User: The target is a helix-turn-helix transcriptional regulator from Alcaligenaceae.

Target sequence: MGDANKLGDSPFSVLTPRERDVMDYVARGKPNKIIAAELGVSQRTVEAHRARIFQKMQVRNAVELAHCVLSQRRFN

Starting minibinder: SFEELRAELIELLKTAVKEVKDPEAKSVFKQALKFFAEDDDEDDEMTANDMLDLLETYEVDLERLGAKNPEVIEFVRRFKEIVEKFKELNQ

Backbone model:
């Protein structure tokens, strides 16, 4: 069995497919307005997804989330 | 109607928050209750599509919790029934 870089055992495994979509936009620095437009939902909905992501990933903001994403990629 | 389904959802979530003992499951129900019970912003009213986008994500989380916690199973079943009603309304 592989190690921690597989999604099943990674810190990202707690995220739903939709939350992973939102996480990818946030980690790339996209503002909420752009994310909302691309996903076809309100900015309020994007903010709700972000709050769930931050709680599940145990980060406080988008910068910390981006660091988690980039750190994972660097160790692969 | 949309308003009746939203009210039904809020009542389910209030009951779940009071009765569920598992801290993780209780936290998920609390967060959902806060979001769905919150008054709409003047500029950005929550539509049925917005509700479904979030409800389907919460449904996934609650299904995972229900698989491990018998006390959560009934609330998950009722939550899923409400989600299906929203899907029918959104058609």
């Amino acid at each position: 069995m592989g190690d921690a870089n597989k999604l099943g055992d990674s810190p990202f495994s707690v995220l739903t497919p939709r939350e992973r979509d939102v996480m990818d936009y946030v980690a790339r620095g996209k503002p909420n307005k752009i994310i909302a437009a691309e996903l076809g939902v309100s900015q309020r909905t994007v903010e709700a997804h972000r709050a769930r992501i931050f709680q599940k990933m145990q980060v406080r903001n988008a910068v910390e989330l981006a660091h988690c994403v980039l750190s994972q990629r660097r160790f692969n | 109607s949309f308003e009746e389904l939203r009210a039904e959802l809020i009542e389910l979530l209030k009951t779940a928050v009071k009765e569920v003992k598992d801290p993780e499951a209780k936290s998920v129900f609390k967060q959902a209750l806060k979001f769905f019970a919150e008054d709409d912003d003047e500029d950005d009213e929550m539509t049925a599509n917005d509700m479904l986008d979030l409800l389907e994500t919460y449904e996934v989380d609650l299904e995972r919790l229900g698989a491990k916690n018998p006390e959560v199973i009934e609330f998950v079943r009722r939550f899923k029934e409400i989600v299906e009603k929203f899907k029918e309304l959104n058609q």

Advisor: All structures and all reported gains, losses and neutral effects are computational estimates, not measurements.

User: What does F35→L + E42→R do to the binder?

Advisor: The pair is predicted to be strongly beneficial and becomes the template, the design that further mutations build on. In helix 2, L35 keeps the phenylalanine's contact with target A48 but not with R44. Loop residue 42 had no steady contact; as arginine, it lies against target R44 despite their like charges and forms a salt bridge with target E47. Neither mutation can be credited alone.

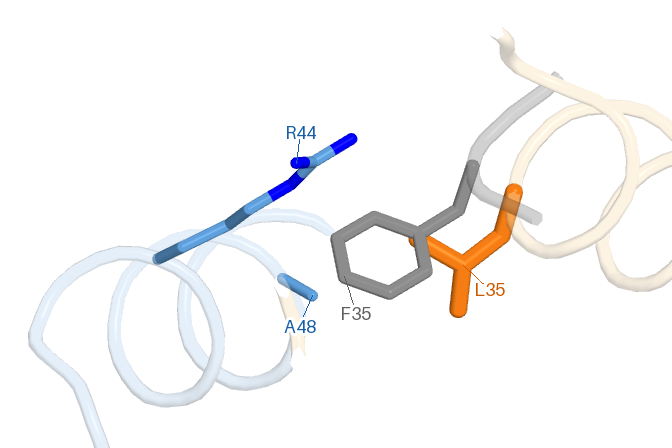
F35→L beside target R44 and A48, with the old side chain gray, the new one orange and target residues blue. Dashes in these pictures mark polar contacts in a single prediction; a bond that most other predictions lack is treated as absent in the text.

User: What about Q31→Y + R42→W + M46→W?

Advisor: This variant is predicted to be deleterious. In helix 2, Y31 rests against target Q55, giving up the glutamine's hydrogen bonds to target R52 and Q55. W42 loses the arginine's contacts, while loop residue W46 touches target R44 as methionine did. The lost polar interactions may explain the decline.

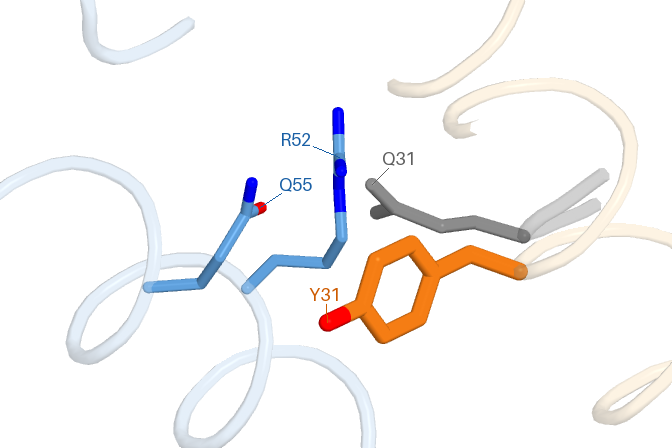
Q31→Y with target R52 and Q55.

User: And Q31→R + D44→L + Y58→F?

Advisor: A strongly deleterious effect is predicted. R31 hydrogen-bonds to target Q55 but no longer to R52, whose positive charge it shares. In the loop, L44 loses the aspartate's contact with target R44, and in helix 3, F58 loses the tyrosine's contact with target R52. Contacts with both target arginines suffer, so the blame may be shared.

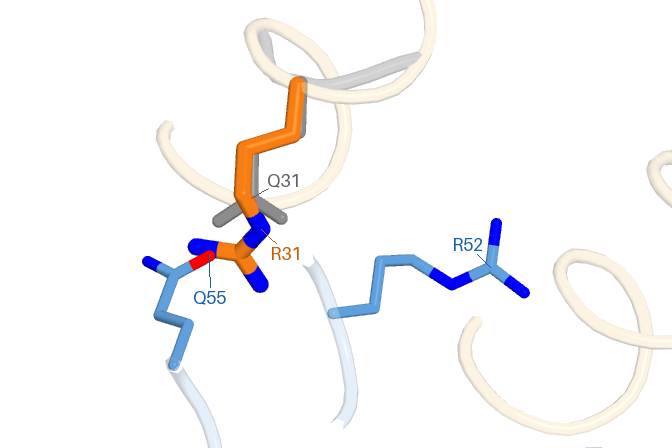
Q31→R near target R52 and Q55.

User: How does M46→S + D50→M fare?

Advisor: It is predicted to be strongly deleterious, and no reliable binding arrangement emerges. In the template, M46 leans on target R44, while D50 in helix 3 hydrogen-bonds to target T45 and to the side chain and backbone of S42. Serine offers less surface, and methionine cannot plausibly replace that polar network.

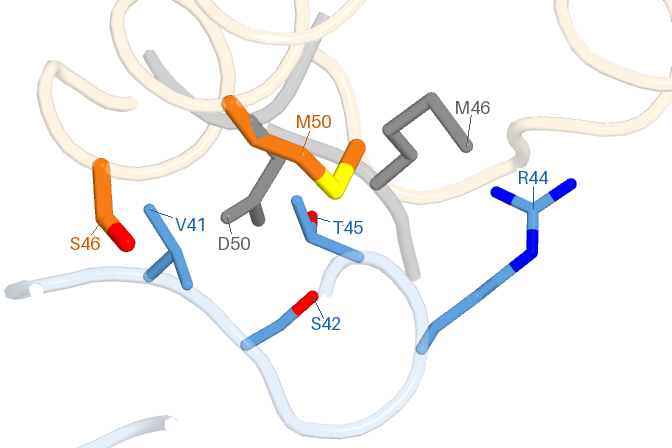
D50→M and M46→S with target V41, S42, R44 and T45.

User: What happens with R42→I + D53→E + D61→K?

Advisor: The combination is predicted to be strongly deleterious, and the binder sits differently. In helix 3, D53 formed a salt bridge with target R18 and a hydrogen bond with H49, while D61 paired with target R52 and K56. Now E53 meets target K30 and I34, K61 bonds to the backbone of target A37, and I42 has no steady partner. Reversing the charge at 61 may drive the move.

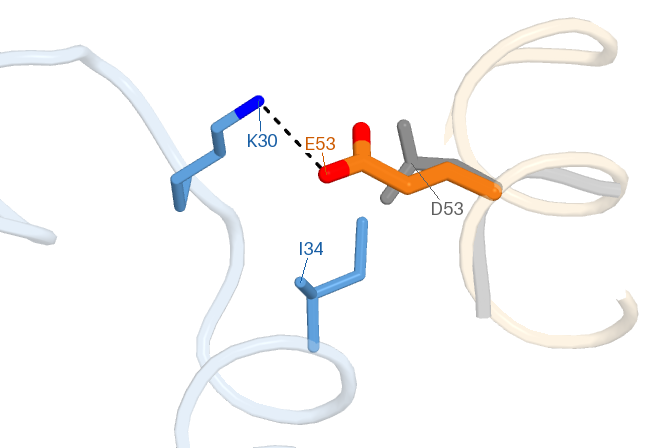
D53→E with target K30 and I34, the old binder laid onto the new pose.

User: What about M46→F alone?

Advisor: This mutation is predicted to be beneficial and joins the template. Like methionine, F46 lies against target R44, and an aromatic face may suit arginine's flat, charged group better. That is an inference, since no new contact appears and some vanish, including binder R42's salt bridge with target E47.

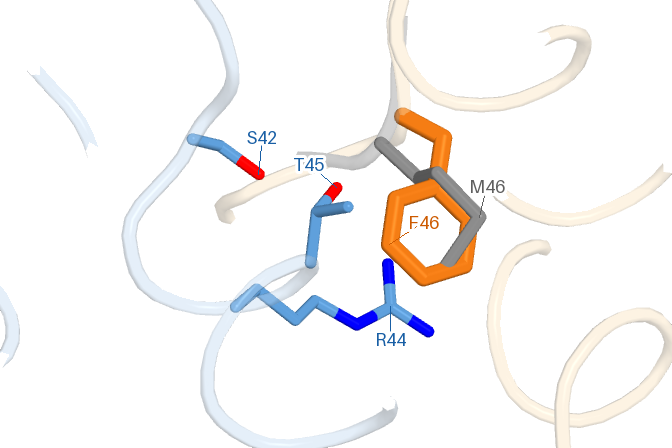
M46→F beside target S42, R44 and T45.

User: And R42→K + F46→L + V60→T?

Advisor: Together they are predicted to be strongly deleterious. K42 loses contact with target R44, which L46 still touches, though without a ring. In helix 3, T60 stays against target T16, but binder T57 and R64 lose their hydrogen bonds to target T16 and the V14 backbone. Both the loop and helix 3 may contribute.

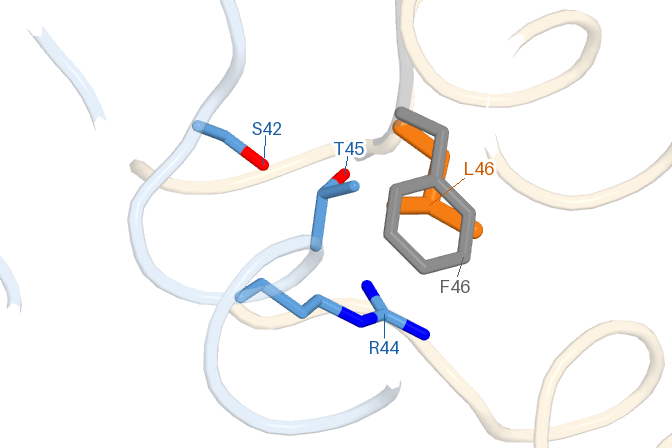
F46→L with target S42, R44 and T45.

User: What does D44→N do?

Advisor: It is predicted to be deleterious. Binder D44 touches target R44 and shares a hydrogen bond with it involving the backbone, whereas N44 makes no steady contact. The side chains are similar in size, so the negative charge probably helps hold this loop near the arginine.

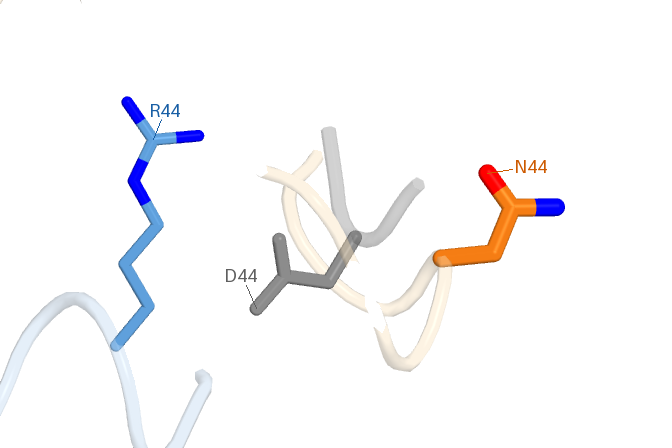
D44→N next to target R44.

User: How about V28→T?

Advisor: The predicted effect is neutral, so the template stays. In helix 2, V28 only grazes target R52, and T28 has no steady partner, so little seems at stake. Binder R42 regains its salt bridge with target E47, without evident benefit.

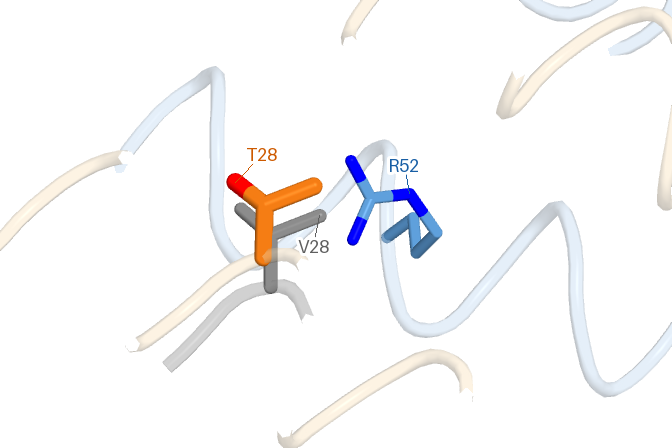
V28→T near target R52.

User: And D53→L + Y58→E?

Advisor: This pair is predicted to be strongly deleterious, leaving the binder without a dependable placement. Leucine cannot reproduce D53's salt bridge with target R18 or its hydrogen bond with H49. Glutamate might attract target R52, but it lacks the ring that Y58 sets against that residue. Either loss could matter.

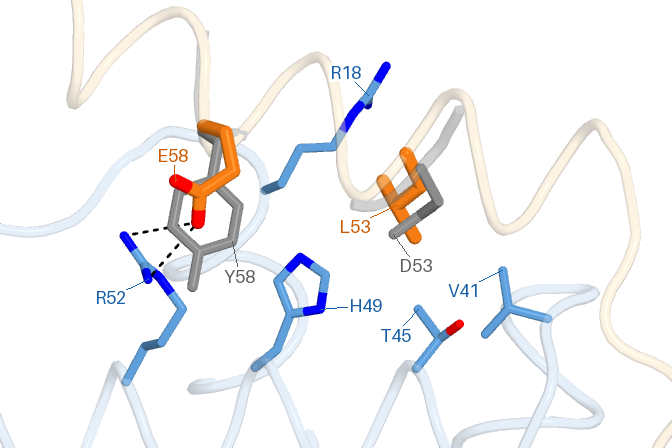
D53→L and Y58→E with target R18, V41, T45, H49 and R52.

User: What about D53→E + T57→E?

Advisor: The variant is predicted to be deleterious. E53 preserves the aspartate's interactions with target R18, V41, T45 and H49. Further along helix 3, E57 keeps the threonine's hydrogen bond to target T16 and reaches R18 and R52, but it also puts negative charge near target E19. That repulsion may outweigh the added contacts.

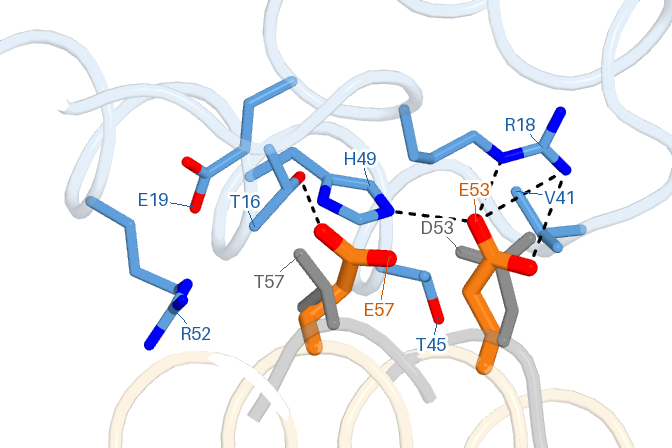
T57→E and D53→E among target T16, R18, E19, V41, T45, H49 and R52.

User: How does V60→A fare?

Advisor: It is predicted to be deleterious. A60 still touches target T16, so no lost partner explains the result. Valine's larger, branched side chain may simply cover this spot better.

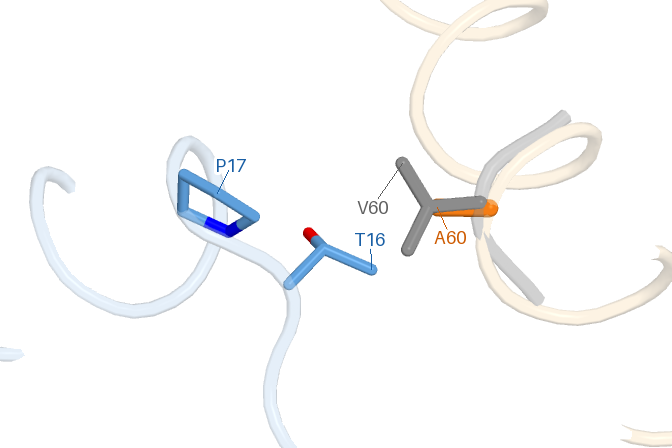
V60→A beside target T16 and P17.

User: And E45→Q + D50→M?

Advisor: The prediction is strongly deleterious, with no trustworthy model of the complex. Loop residue E45 only brushes target R44, whereas D50 hydrogen-bonds to target S42 and T45. Losing D50 is the likelier cause, since the earlier variant with M50 behaves the same way.

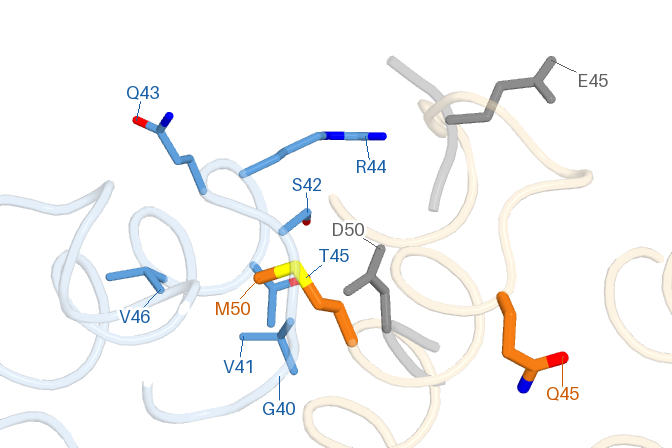
D50→M and E45→Q with target G40 through V46, the variant laid onto the template's pose.

User: What happens with L35→A + F46→S + V60→Q?

Advisor: These mutations are predicted to be strongly deleterious. A35 only skims target A48, which leucine sat against, and S46 loses the ring's contact with target R44. Q60 still meets target T16, but binder R64 loses its hydrogen bond to the target V14 backbone. Reduced nonpolar contact is a plausible cause.

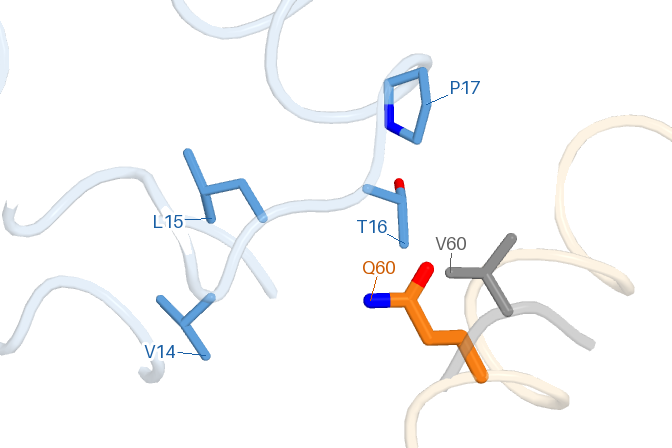
V60→Q with target V14, L15, T16 and P17.

User: What about D39→Y + F46→Q + T57→Y?

Advisor: This set is predicted to be strongly deleterious, and its position on the target is uncertain. It removes both the salt bridge from D39 in helix 2 to target R44 and the F46 ring beside that arginine. Tyrosine may also be too bulky for the space T57 occupies by target T16 and H49.

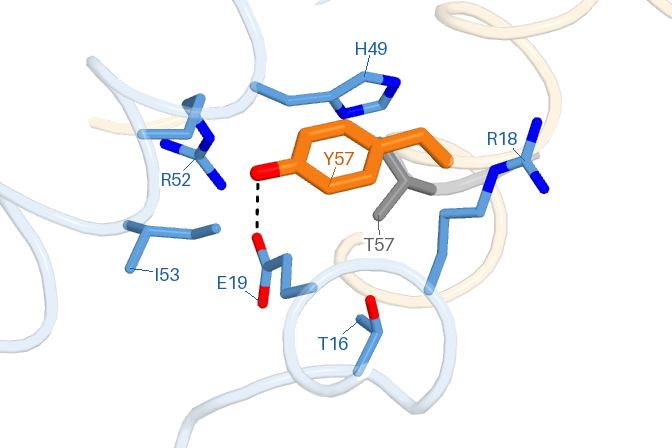
T57→Y among target T16, R18, E19, H49, R52 and I53.

User: And E45→P + T57→S + E81→A?

Advisor: The variant is predicted to be beneficial and becomes the template. S57 keeps the hydrogen bond to target T16 while shedding the threonine's close packing with T16 and H49. P45, like glutamate, only grazes target R44, and position 81 in helix 4 has no steady contact either way. Binder Q31 gains contact with target R52. Proline might stiffen the loop, but the contacts do not settle which mutation helps.

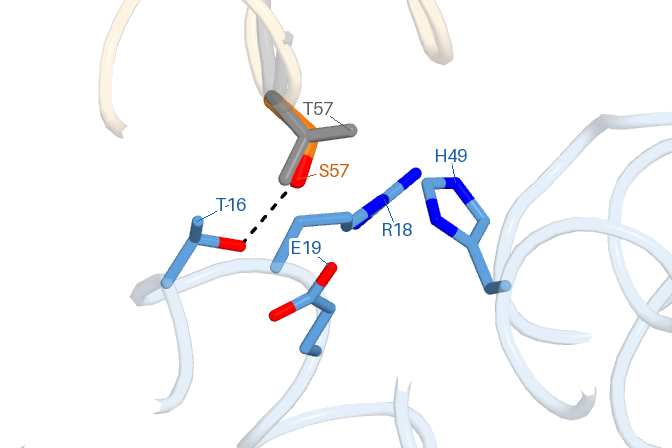
T57→S with target T16, R18, E19 and H49.

User: What does R42→K + S57→G do?

Advisor: It is predicted to be deleterious. K42 still lies against target R44, but G57 loses the serine's hydrogen bond to target T16. Binder V60 and R64 also lose contacts with target P17 and the S13 backbone. Glycine lacks a hydroxyl and tends to destabilize helices, so it may loosen this end of the interface.

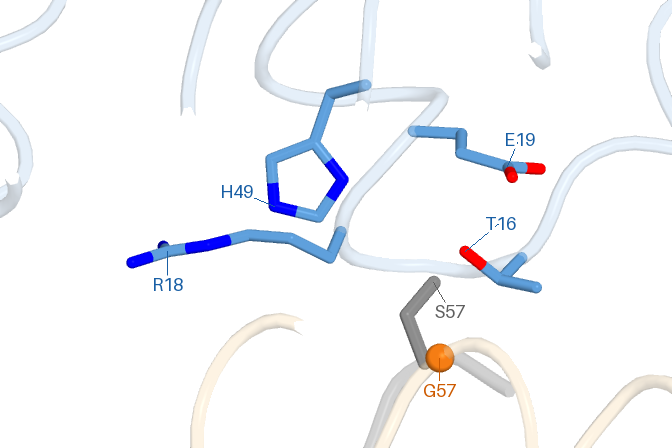
S57→G with target T16, R18, E19 and H49.

User: How about D44→N + D50→F + L54→V?

Advisor: A strongly deleterious outcome is predicted, with no convincing docked arrangement. N44 is already unfavorable alone, and phenylalanine cannot make D50's hydrogen bonds to target S42 and T45. In helix 3, valine also shortens the side chain that L54 rests against target T45 and H49. Their separate effects are unresolved.

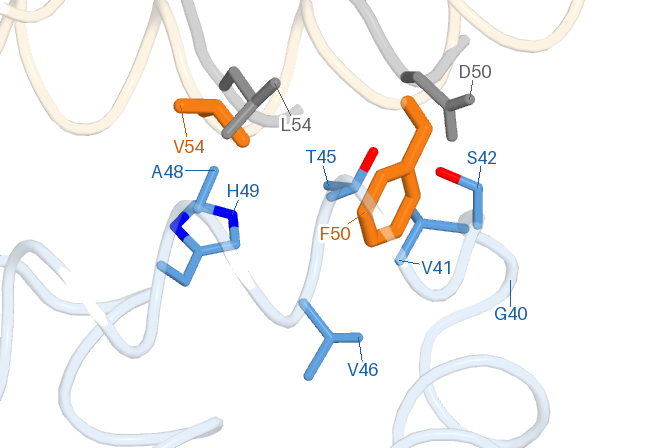
D50→F and L54→V with target G40, V41, S42, T45, V46, A48 and H49, the variant laid onto the template's pose.

User: And Q31→E + E38→D + R42→A?

Advisor: This combination is predicted to be neutral, and the template is unchanged. E31 trades hydrogen bonds to target R52 and Q55 for a salt bridge with R52. In helix 2, D38 loses the glutamate's faint contact with target R44, and A42 gives up most of the arginine's contact there, along with its repulsion. Gains and losses may cancel.

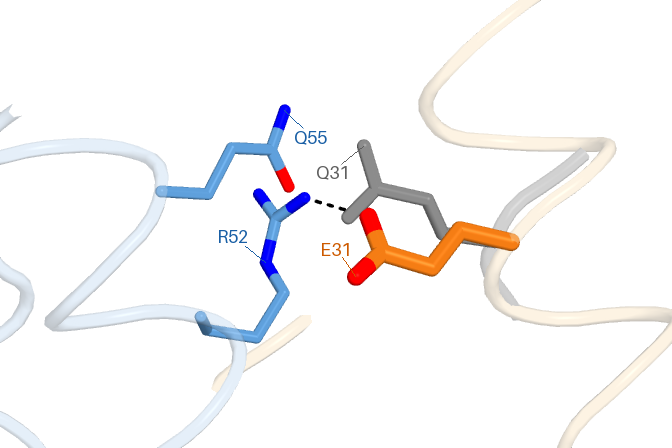
Q31→E with target R52 and Q55.

User: Which design is best overall?

Advisor: It is the template carrying F35→L + E42→R + E45→P + M46→F + T57→S + E81→A. It is predicted to be much better than the start, with a confidently modelled interface.

Its sequence: SFEELRAELIELLKTAVKEVKDPEAKSVFKQALKLFAEDDDRDDPFTANDMLDLLESYEVDLERLGAKNPEVIEFVRRFKAIVEKFKELNQ

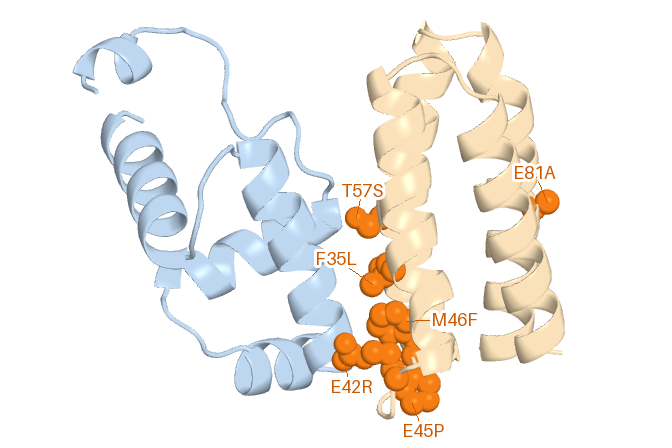
The whole final complex, with the target pale blue, the binder pale orange and side chains that differ from the start as orange spheres.

User: What does this target want from a binder?

Advisor: The predictions favor acidic residues along helix 3: D50 for target S42 and T45, D53 for target R18 and H49, and D61 for target R52 and K56. Every variant replacing D50 loses a reliable pose, although each carries other mutations too.

Around target R44, they favor an aromatic F46 and a negative D44, both supported by single mutations, with binder D39 adding a salt bridge. Binder position 42 appears more flexible, since alanine fits within a neutral variant.

Near target T16, they favor a small hydroxyl-bearing side chain at 57 and valine over alanine at 60, with binder R64 bonding to the nearby target backbone. Binder L35 and L54 supply nonpolar contact with target A48, T45 and H49. Target R52 is met by binder Y58 and by glutamine, or possibly glutamate, at 31.

The predictions argue against removing the charge at binder 44 or shrinking 60. Less certainly, because the mutations come in groups, they disfavor nonpolar residues at 50 or 53, positive charge at 31 or 61, small or polar residues at 46, and glycine, glutamate or tyrosine at 57.